The binder covers a surface of the addiction module toxin RelE, from the DPANN group, where a strand near the start of the chain lies beside helices and a later loop. It is a nanobody (VHH) of 126 residues, numbered sequentially along the chain rather than by an antibody scheme.

Target sequence: MAYALELTQTARAKIAALQKKNNVAFVAVGKKVNQVLENPYRFKPLKAPLQGLWRVHIDSSFILLYSIDESRKTVVVQNYAHHDEAYR

Starting binder: QVQLQESGGGLVQAGGSLTLSCAVSGLTISDYTMGWFRQAPGKEREFVAAISHFFGIRYYTDSVKGRFTISRDNAKNTVFLQMNSLKPEDTAVYYCAALKPGPRTRVFTADDYDYWGQGTQVTVSS

Structure prediction before any mutation:
């Protein structure tokens, strides 16, 4: 059984806004999310102080941050943000 | 008040097809993960299929992959389960359910789902 997708309130709000304002970017996020769900360990794990988070690029400017909850077989998207803001 | 109403169940011969529908009122299905579960006599409810909020990611239990297709029509606020190549082991009451999304929910676990329909019987004879 593949991984399920969930999102934090922060990520959900940003992606809902993206869906309304930039459908091309919203579709790109969806395509990358599908790749993450196929194998969430294929992308980059972050190091201290962000241990437990993983990063995937949407384009040159934006990233998705996510965590993997193996107990629920679930990928949780933690944030969608410009790379300059993602690590605050 | 949230209501989920399943329809389309019935008796069908092995190898046949059925389409289940779940008409939803009181919530917007695209904001929820919508799922189908089934319960055979004497067994626990088991996950069959789900379609996620936002991106419409489709999940299937292994025994139905390639035979069942979940879909939704957001304009009609209706979820569908197309069941092809039906087998006697698919015989069960099928339930539509809605899960409010959240970072700690379990998509494949019936106990986490917030709203349930009354169920529709599917019987597959050999």

At the outset, binder CDR2 sets F54 and F55 against largely nonpolar target side chains and I57 against target L37, while Y59 hydrogen-bonds to the backbone of target L5. CDR3 lies across target A4, E6, T8 and R72. Each design is made from, and compared with, the parent sequence, meaning the best one so far. All structures and effects here come from computer prediction, and none is measured.

Q: Are L99V and G102L expected to increase the binder's affinity for the target?

A: No; a large decrease is expected. In the parent sequence, these CDR3 residues both meet target E6: L99 grazes it, and G102 hydrogen-bonds to it through the backbone. The variant cannot be placed reliably on the target. Losing glycine's flexibility may disturb the loop, but either replacement could be responsible.

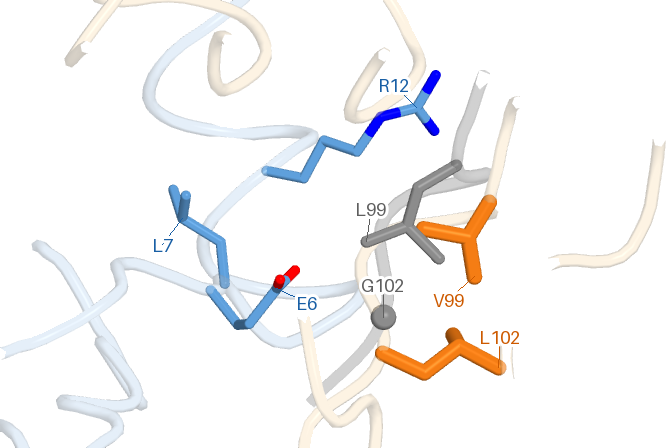
G102L and L99V near target E6, L7 and R12, with old side chains gray, new ones orange and target residues blue. These views use one predicted model apiece and draw its polar contacts as dashes; the discussion ignores those that don't recur across predictions.

Q: Assuming the L99H, R104Q variant were built, would it beat the parent sequence at binding?

A: Probably not; it is predicted to fall far short. Binder L99 only brushes target E6, and R104, also in CDR3, only brushes target R72. The variant has no dependable pose, and such light contacts do not explain so large a loss.

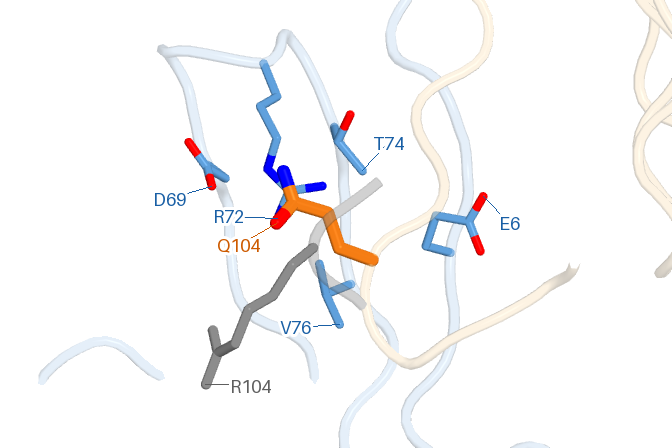
R104Q, overlaid on the parent's pose, with target E6, D69 and R72.

Q: May I ask whether P101G and R104Y reduce the binder's hold on the target?

A: Yes, the predicted hold is reduced. Binder P101 sits at the fringe of target E6 and R12, and R104 at the fringe of target R72. Afterward, the binding position is uncertain. Exchanging rigid proline for glycine could loosen CDR3, though tyrosine's share is unknown.

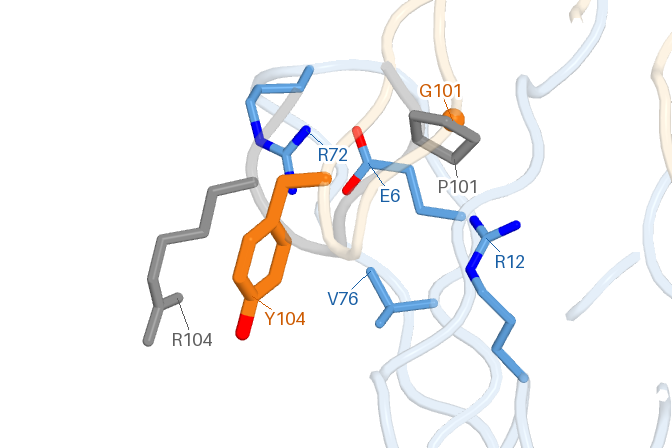
R104Y and P101G with target E6, R12, R72 and V76.

Q: If the parent sequence acquired F54I and F108V, which way would binding move?

A: Sharply downward, by prediction. Binder F54 rests against target L7, R12, I15 and A16, and F108 in CDR3 covers target A4. No trustworthy pose emerges for the variant. Both aromatic rings give way to smaller, branched side chains, which plausibly cover these surfaces less well.

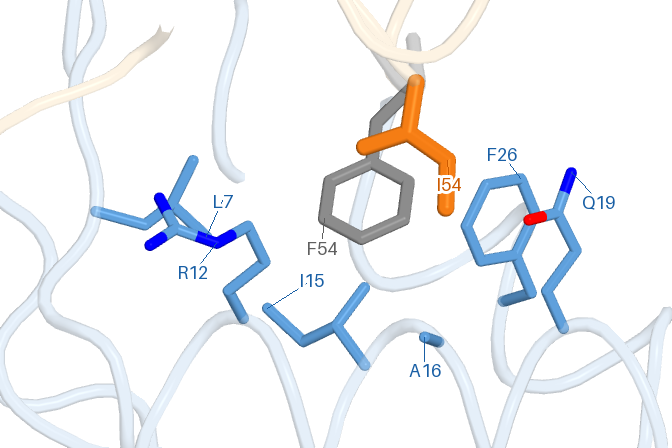
F54I, overlaid on the parent's pose, with target L7, R12, I15 and A16.

Q: True or false: F55W with R106K strengthens binding to the target.

A: True, modelled binding improves. Binder F55 nestles among target L5, I15, F26, V29, G30 and V33. Tryptophan keeps these contacts and adds a hydrogen bond to the backbone of target F26, something its ring NH allows and phenylalanine cannot offer. Binder K106 lies against target R72, as arginine does.

CDR3 also shifts its bonds. Binder R104 gains a backbone hydrogen bond to target E6, while G102 and T105 lose theirs to E6 and P103 loses its bond to target R72. Tryptophan is a plausible source of the gain, though this pair does not isolate it. Both replacements enter the parent sequence.

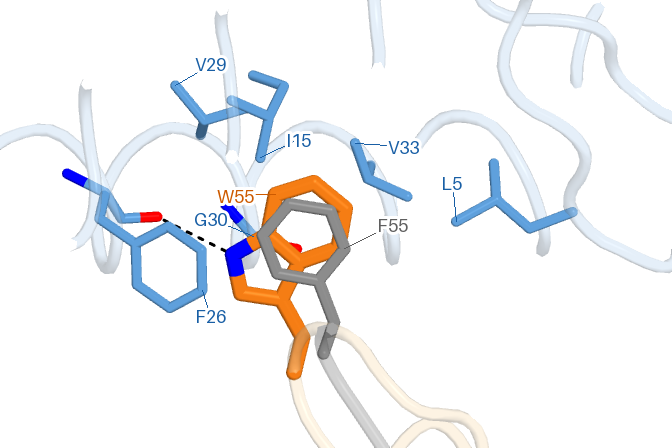
F55W among target L5, I15, F26, V29, G30 and V33.

Q: Are G102F and R104N something I'd regret ordering, binding-wise?

A: Not really; predicted binding is about the same. Binder G102 now only skims target E6, L7 and R12, whereas phenylalanine leans on target Q9 and R12. Binder N104 lacks arginine's backbone bond to target E6, and V107 loses its packing against target A4. Gains and losses may cancel, and the parent sequence stays.

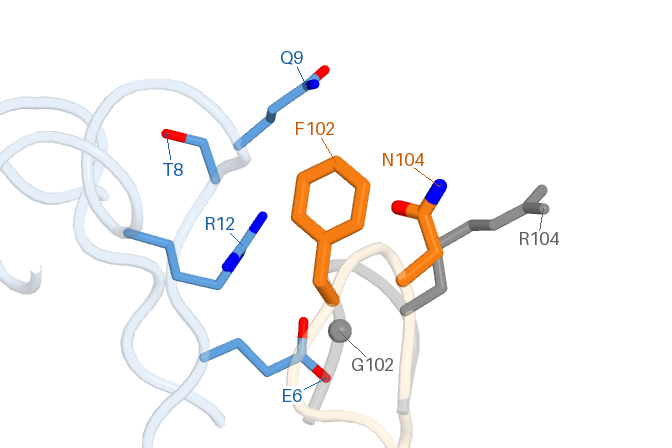
G102F and R104N with target E6, T8, Q9 and R12.

Q: Are H53N and R104K expected to raise affinity for the target?

A: No; a steep drop is expected. Binder H53, in CDR2, makes glancing contact with target R12, and R104 bonds to target E6 through its backbone. The variant finds no convincing pose. Lysine keeps both the positive charge and the backbone groups, so the contacts offer little explanation.

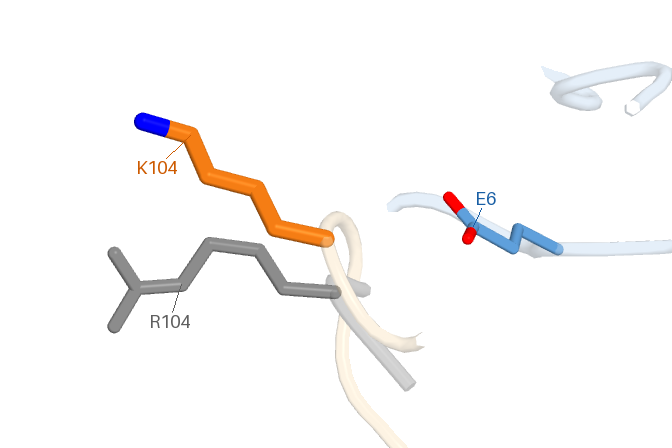
R104K beside target E6.

Q: If the W55F, R104G variant were built, would it outdo the parent sequence?

A: Probably not; its predicted binding is far weaker, and its placement is unresolved. Phenylalanine cannot make binder W55's bond to target F26, and glycine may loosen the backbone where R104 meets target E6. Since F55 docks in the starting binder, that residue alone does not rule out a pose.

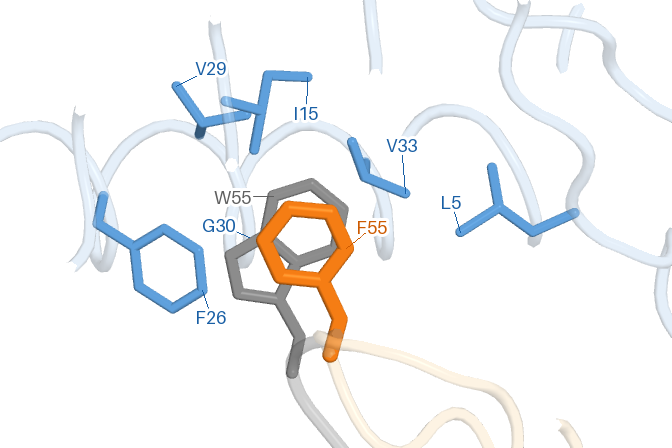
W55F with target L5, I15, F26 and V33.

Q: If you don't mind my asking, do W55Q and G102L loosen the binder's grip?

A: Yes, the computed grip is much looser, with no reliable pose. Glutamine can donate a hydrogen bond, but it lacks the broad ring that binder W55 lays among target L5, I15, F26 and V33. Leucine also adds bulk where binder G102 skirts target E6, L7 and R12. Either could contribute.

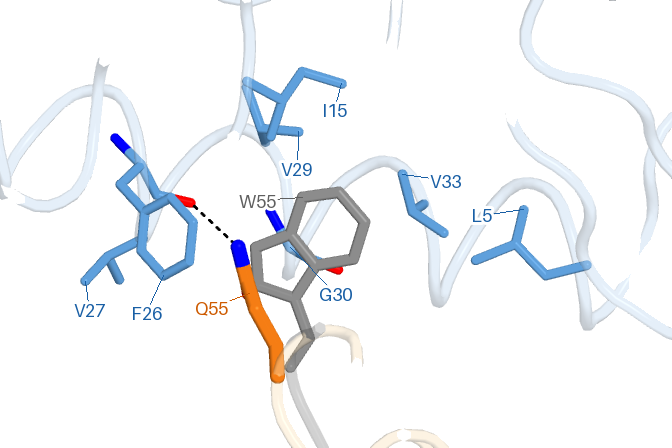
W55Q with target L5, I15, F26 and V33.

Q: Suppose the parent sequence takes on H53N and W55F; where would binding go?

A: Far downward, most likely. Binder H53 is only lightly in contact with target R12, while W55 provides nonpolar packing and the bond to target F26. The variant's position cannot be settled. Both designs carrying H53N fare badly, hinting that histidine supports CDR2, but neither tests it alone.

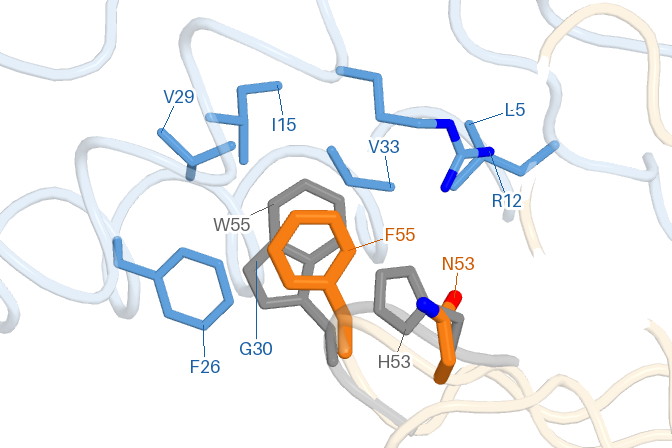
W55F and H53N with target L5, R12, I15 and F26.

Q: True or false: I57L with K106R strengthens binding to the target.

A: True, predicted binding improves greatly. In CDR2, binder I57 lies against target L37, whereas leucine, which branches farther from the backbone, meets target L5, a residue W55 also touches. Binder position 106 stays against target R72.

The original CDR3 hydrogen bonds return, from binder G102 and T105 to target E6 and from P103 to target R72, while R104's bond to E6 disappears. Because this network leaves with K106 and returns with R106, arginine may support it, though the credit for the gain cannot be divided. Both replacements are carried forward.

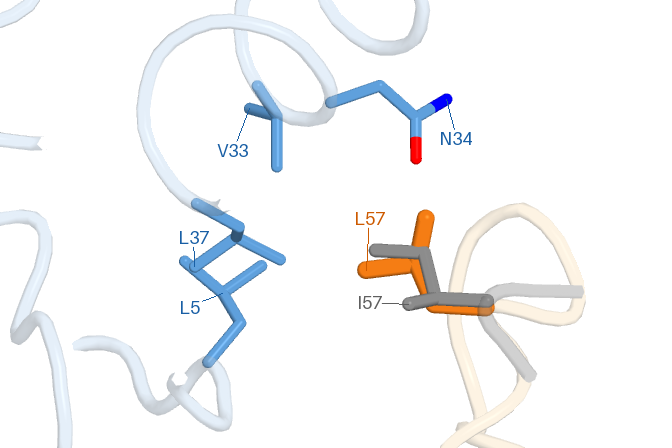
I57L with target L5, V33, N34 and L37.

Q: Would I regret ordering W55F with T105S, as far as binding goes?

A: Probably; modelled binding gets worse. Binder F55 keeps most of tryptophan's packing but loses target V33 and the bond to target F26. Binder S105 retains the backbone bond to target R72, yet now rests against target E6 without hydrogen-bonding to it. Nearby, binder F54 loses its packing with target F26, and L57 picks up target L37. Even these conservative replacements appear to loosen the fit in both loops.

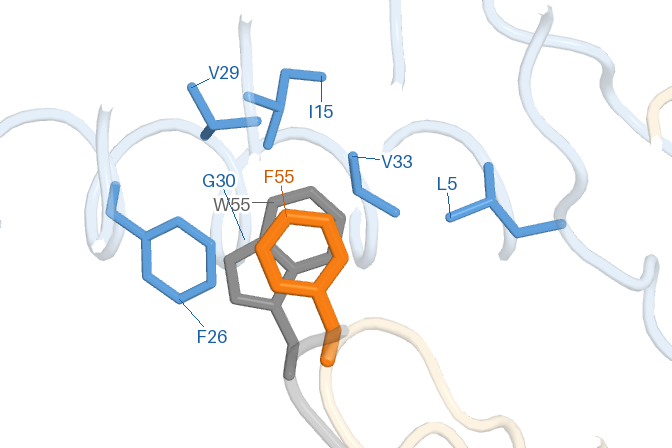
W55F with target L5, I15, F26, V29, G30 and V33.

Q: Should F54M and T105E be expected to increase affinity?

A: No; a large decrease is expected. Binder F54 spans target L7, R12, I15, A16 and F26, of which methionine keeps only I15 and A16. Binder E105 gives up threonine's bonds to target E6 and R72 for a salt bridge with target R12.

Binder G102 likewise switches its backbone bond from E6 to R12, P103 loses its contacts with target T8 and R72, and R104 comes close to the like-charged target R72. The salt bridge apparently cannot repay the lost packing and the rearranged loop.

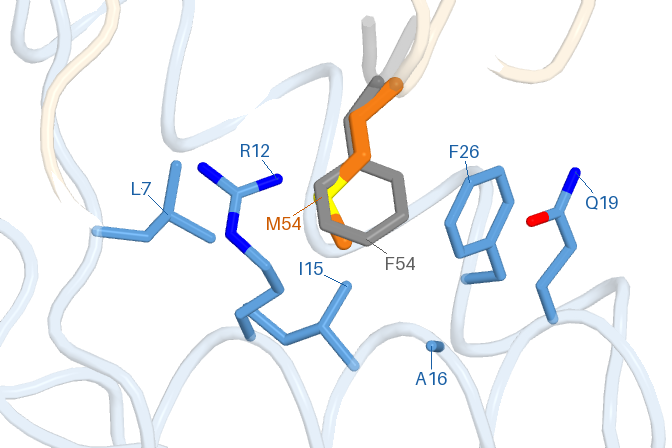
F54M with target L7, R12, I15, A16 and F26.

Q: Were the W55L, G102S variant built, would it bind better than the parent sequence?

A: Probably not; it is predicted to trail far behind, without a credible pose. Leucine is nonpolar, but smaller than binder W55 and unable to reproduce its bond to target F26. Serine may restrict the backbone shape through which binder G102 reaches target E6.

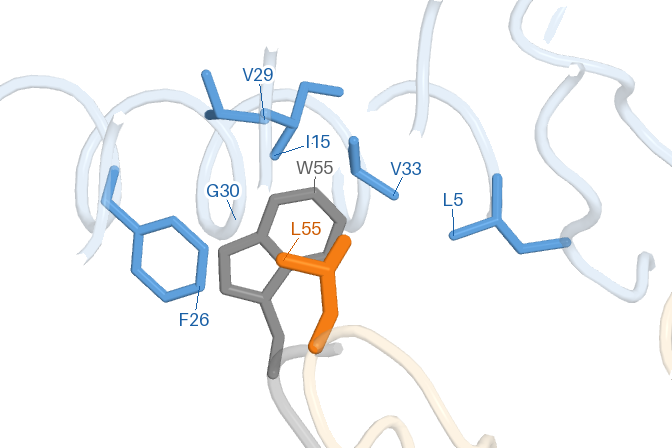
W55L with target L5, I15, F26 and V33.

Q: Might I ask whether W55V and F108L weaken the hold on the target?

A: Yes, the predicted hold is far weaker, and no clear docking position remains. Valine is probably too short to span the patch from target L5 to F26 that binder W55 covers. Leucine simultaneously removes the ring that binder F108 sets against target A4 and K73.

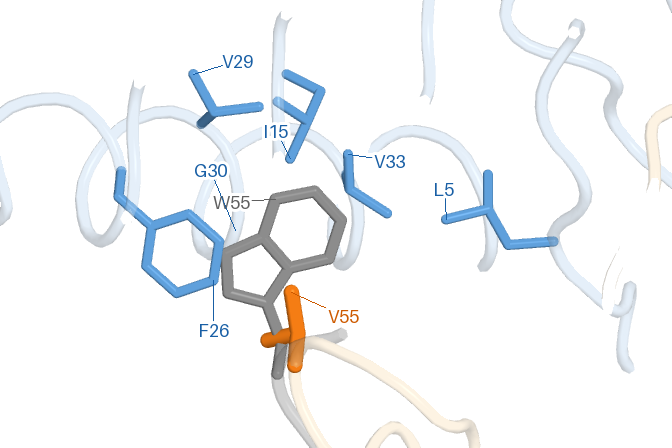
W55V, overlaid on the parent's pose, with target L5, I15, F26 and V33.

Q: With F54I and P103T added to the parent sequence, which direction would binding take?

A: Steeply downward, in the prediction. Binder I54 keeps only target F26, losing L7, R12, I15 and A16. Binder P103 lies against target T8 and bonds through its backbone to target R72, whereas threonine merely grazes target E6, L7 and T8. Binder G102 and T105 also lose their bonds to E6, suggesting that proline helps shape CDR3.

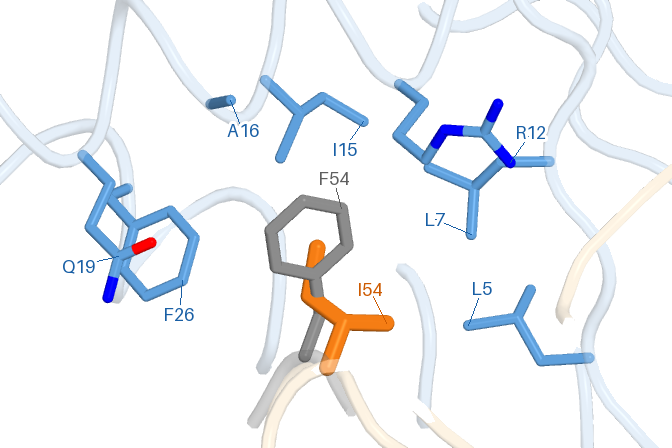
F54I with target L7, R12, I15, A16 and F26.

Q: True or false: W55E with R104I strengthens binding to the target.

A: False; computed binding is much weaker, and the pose is undetermined. Glutamate brings a charge to binder W55's nonpolar site and cannot donate its hydrogen bond to target F26. That seems more costly than altering binder R104's faint contact with target R72, although the effects are not separated.

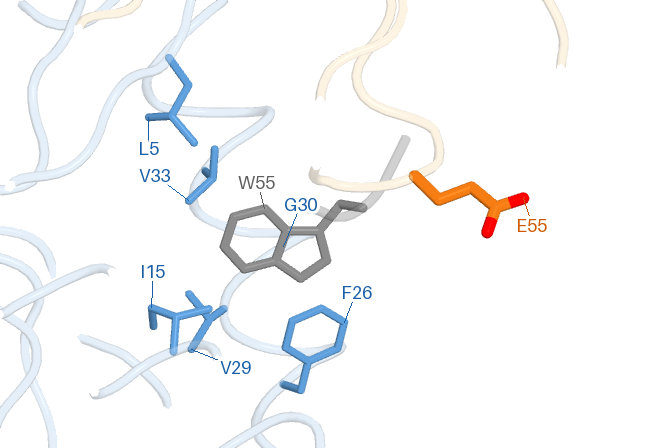
W55E, overlaid on the parent's pose, with target L5, I15, F26 and V33.

The best design overall comes from the I57L, K106R step. With arginine restored, it differs from the start only by F55W and I57L. It is predicted to bind far better than the starting binder, and its interface is modelled with confidence.

Final binder: QVQLQESGGGLVQAGGSLTLSCAVSGLTISDYTMGWFRQAPGKEREFVAAISHFWGLRYYTDSVKGRFTISRDNAKNTVFLQMNSLKPEDTAVYYCAALKPGPRTRVFTADDYDYWGQGTQVTVSS

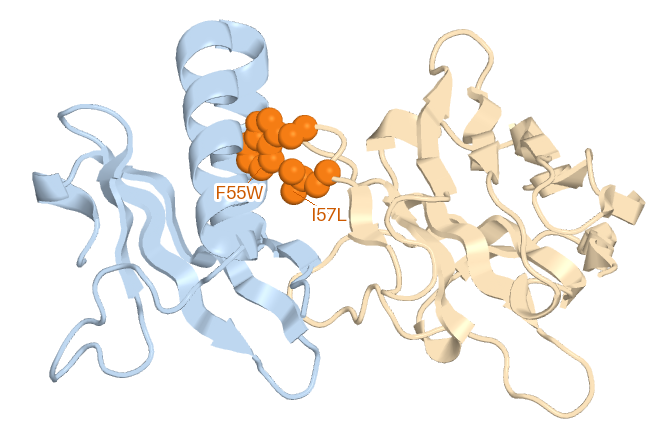
The whole final complex, with the target pale blue, the binder pale orange and the side chains that differ from the start as orange spheres.

For this target, the predictions favor large aromatic side chains in CDR2. Binder F54 covers target L7, R12, I15, A16 and F26. Binder W55 fills the neighboring nonpolar patch and hydrogen-bonds to the backbone of target F26. Binder L57 and Y59 both engage target L5, one by packing and the other by a hydrogen bond to its backbone.

In CDR3, they favor a loop that lets binder G102, P103 and T105 hydrogen-bond to target E6 and R72. Binder R106 rests against R72, while nonpolar V107 and F108 cover target A4, with F108 also reaching target K73.

The predictions discourage non-aromatic residues at binder positions 54, 55 and 108, a negative charge at 55 or 105, and replacements that disturb CDR3's bonds. They also suggest caution at lightly contacting positions such as binder H53 and L99. Because replacements come in pairs throughout, each single-position preference remains an inference.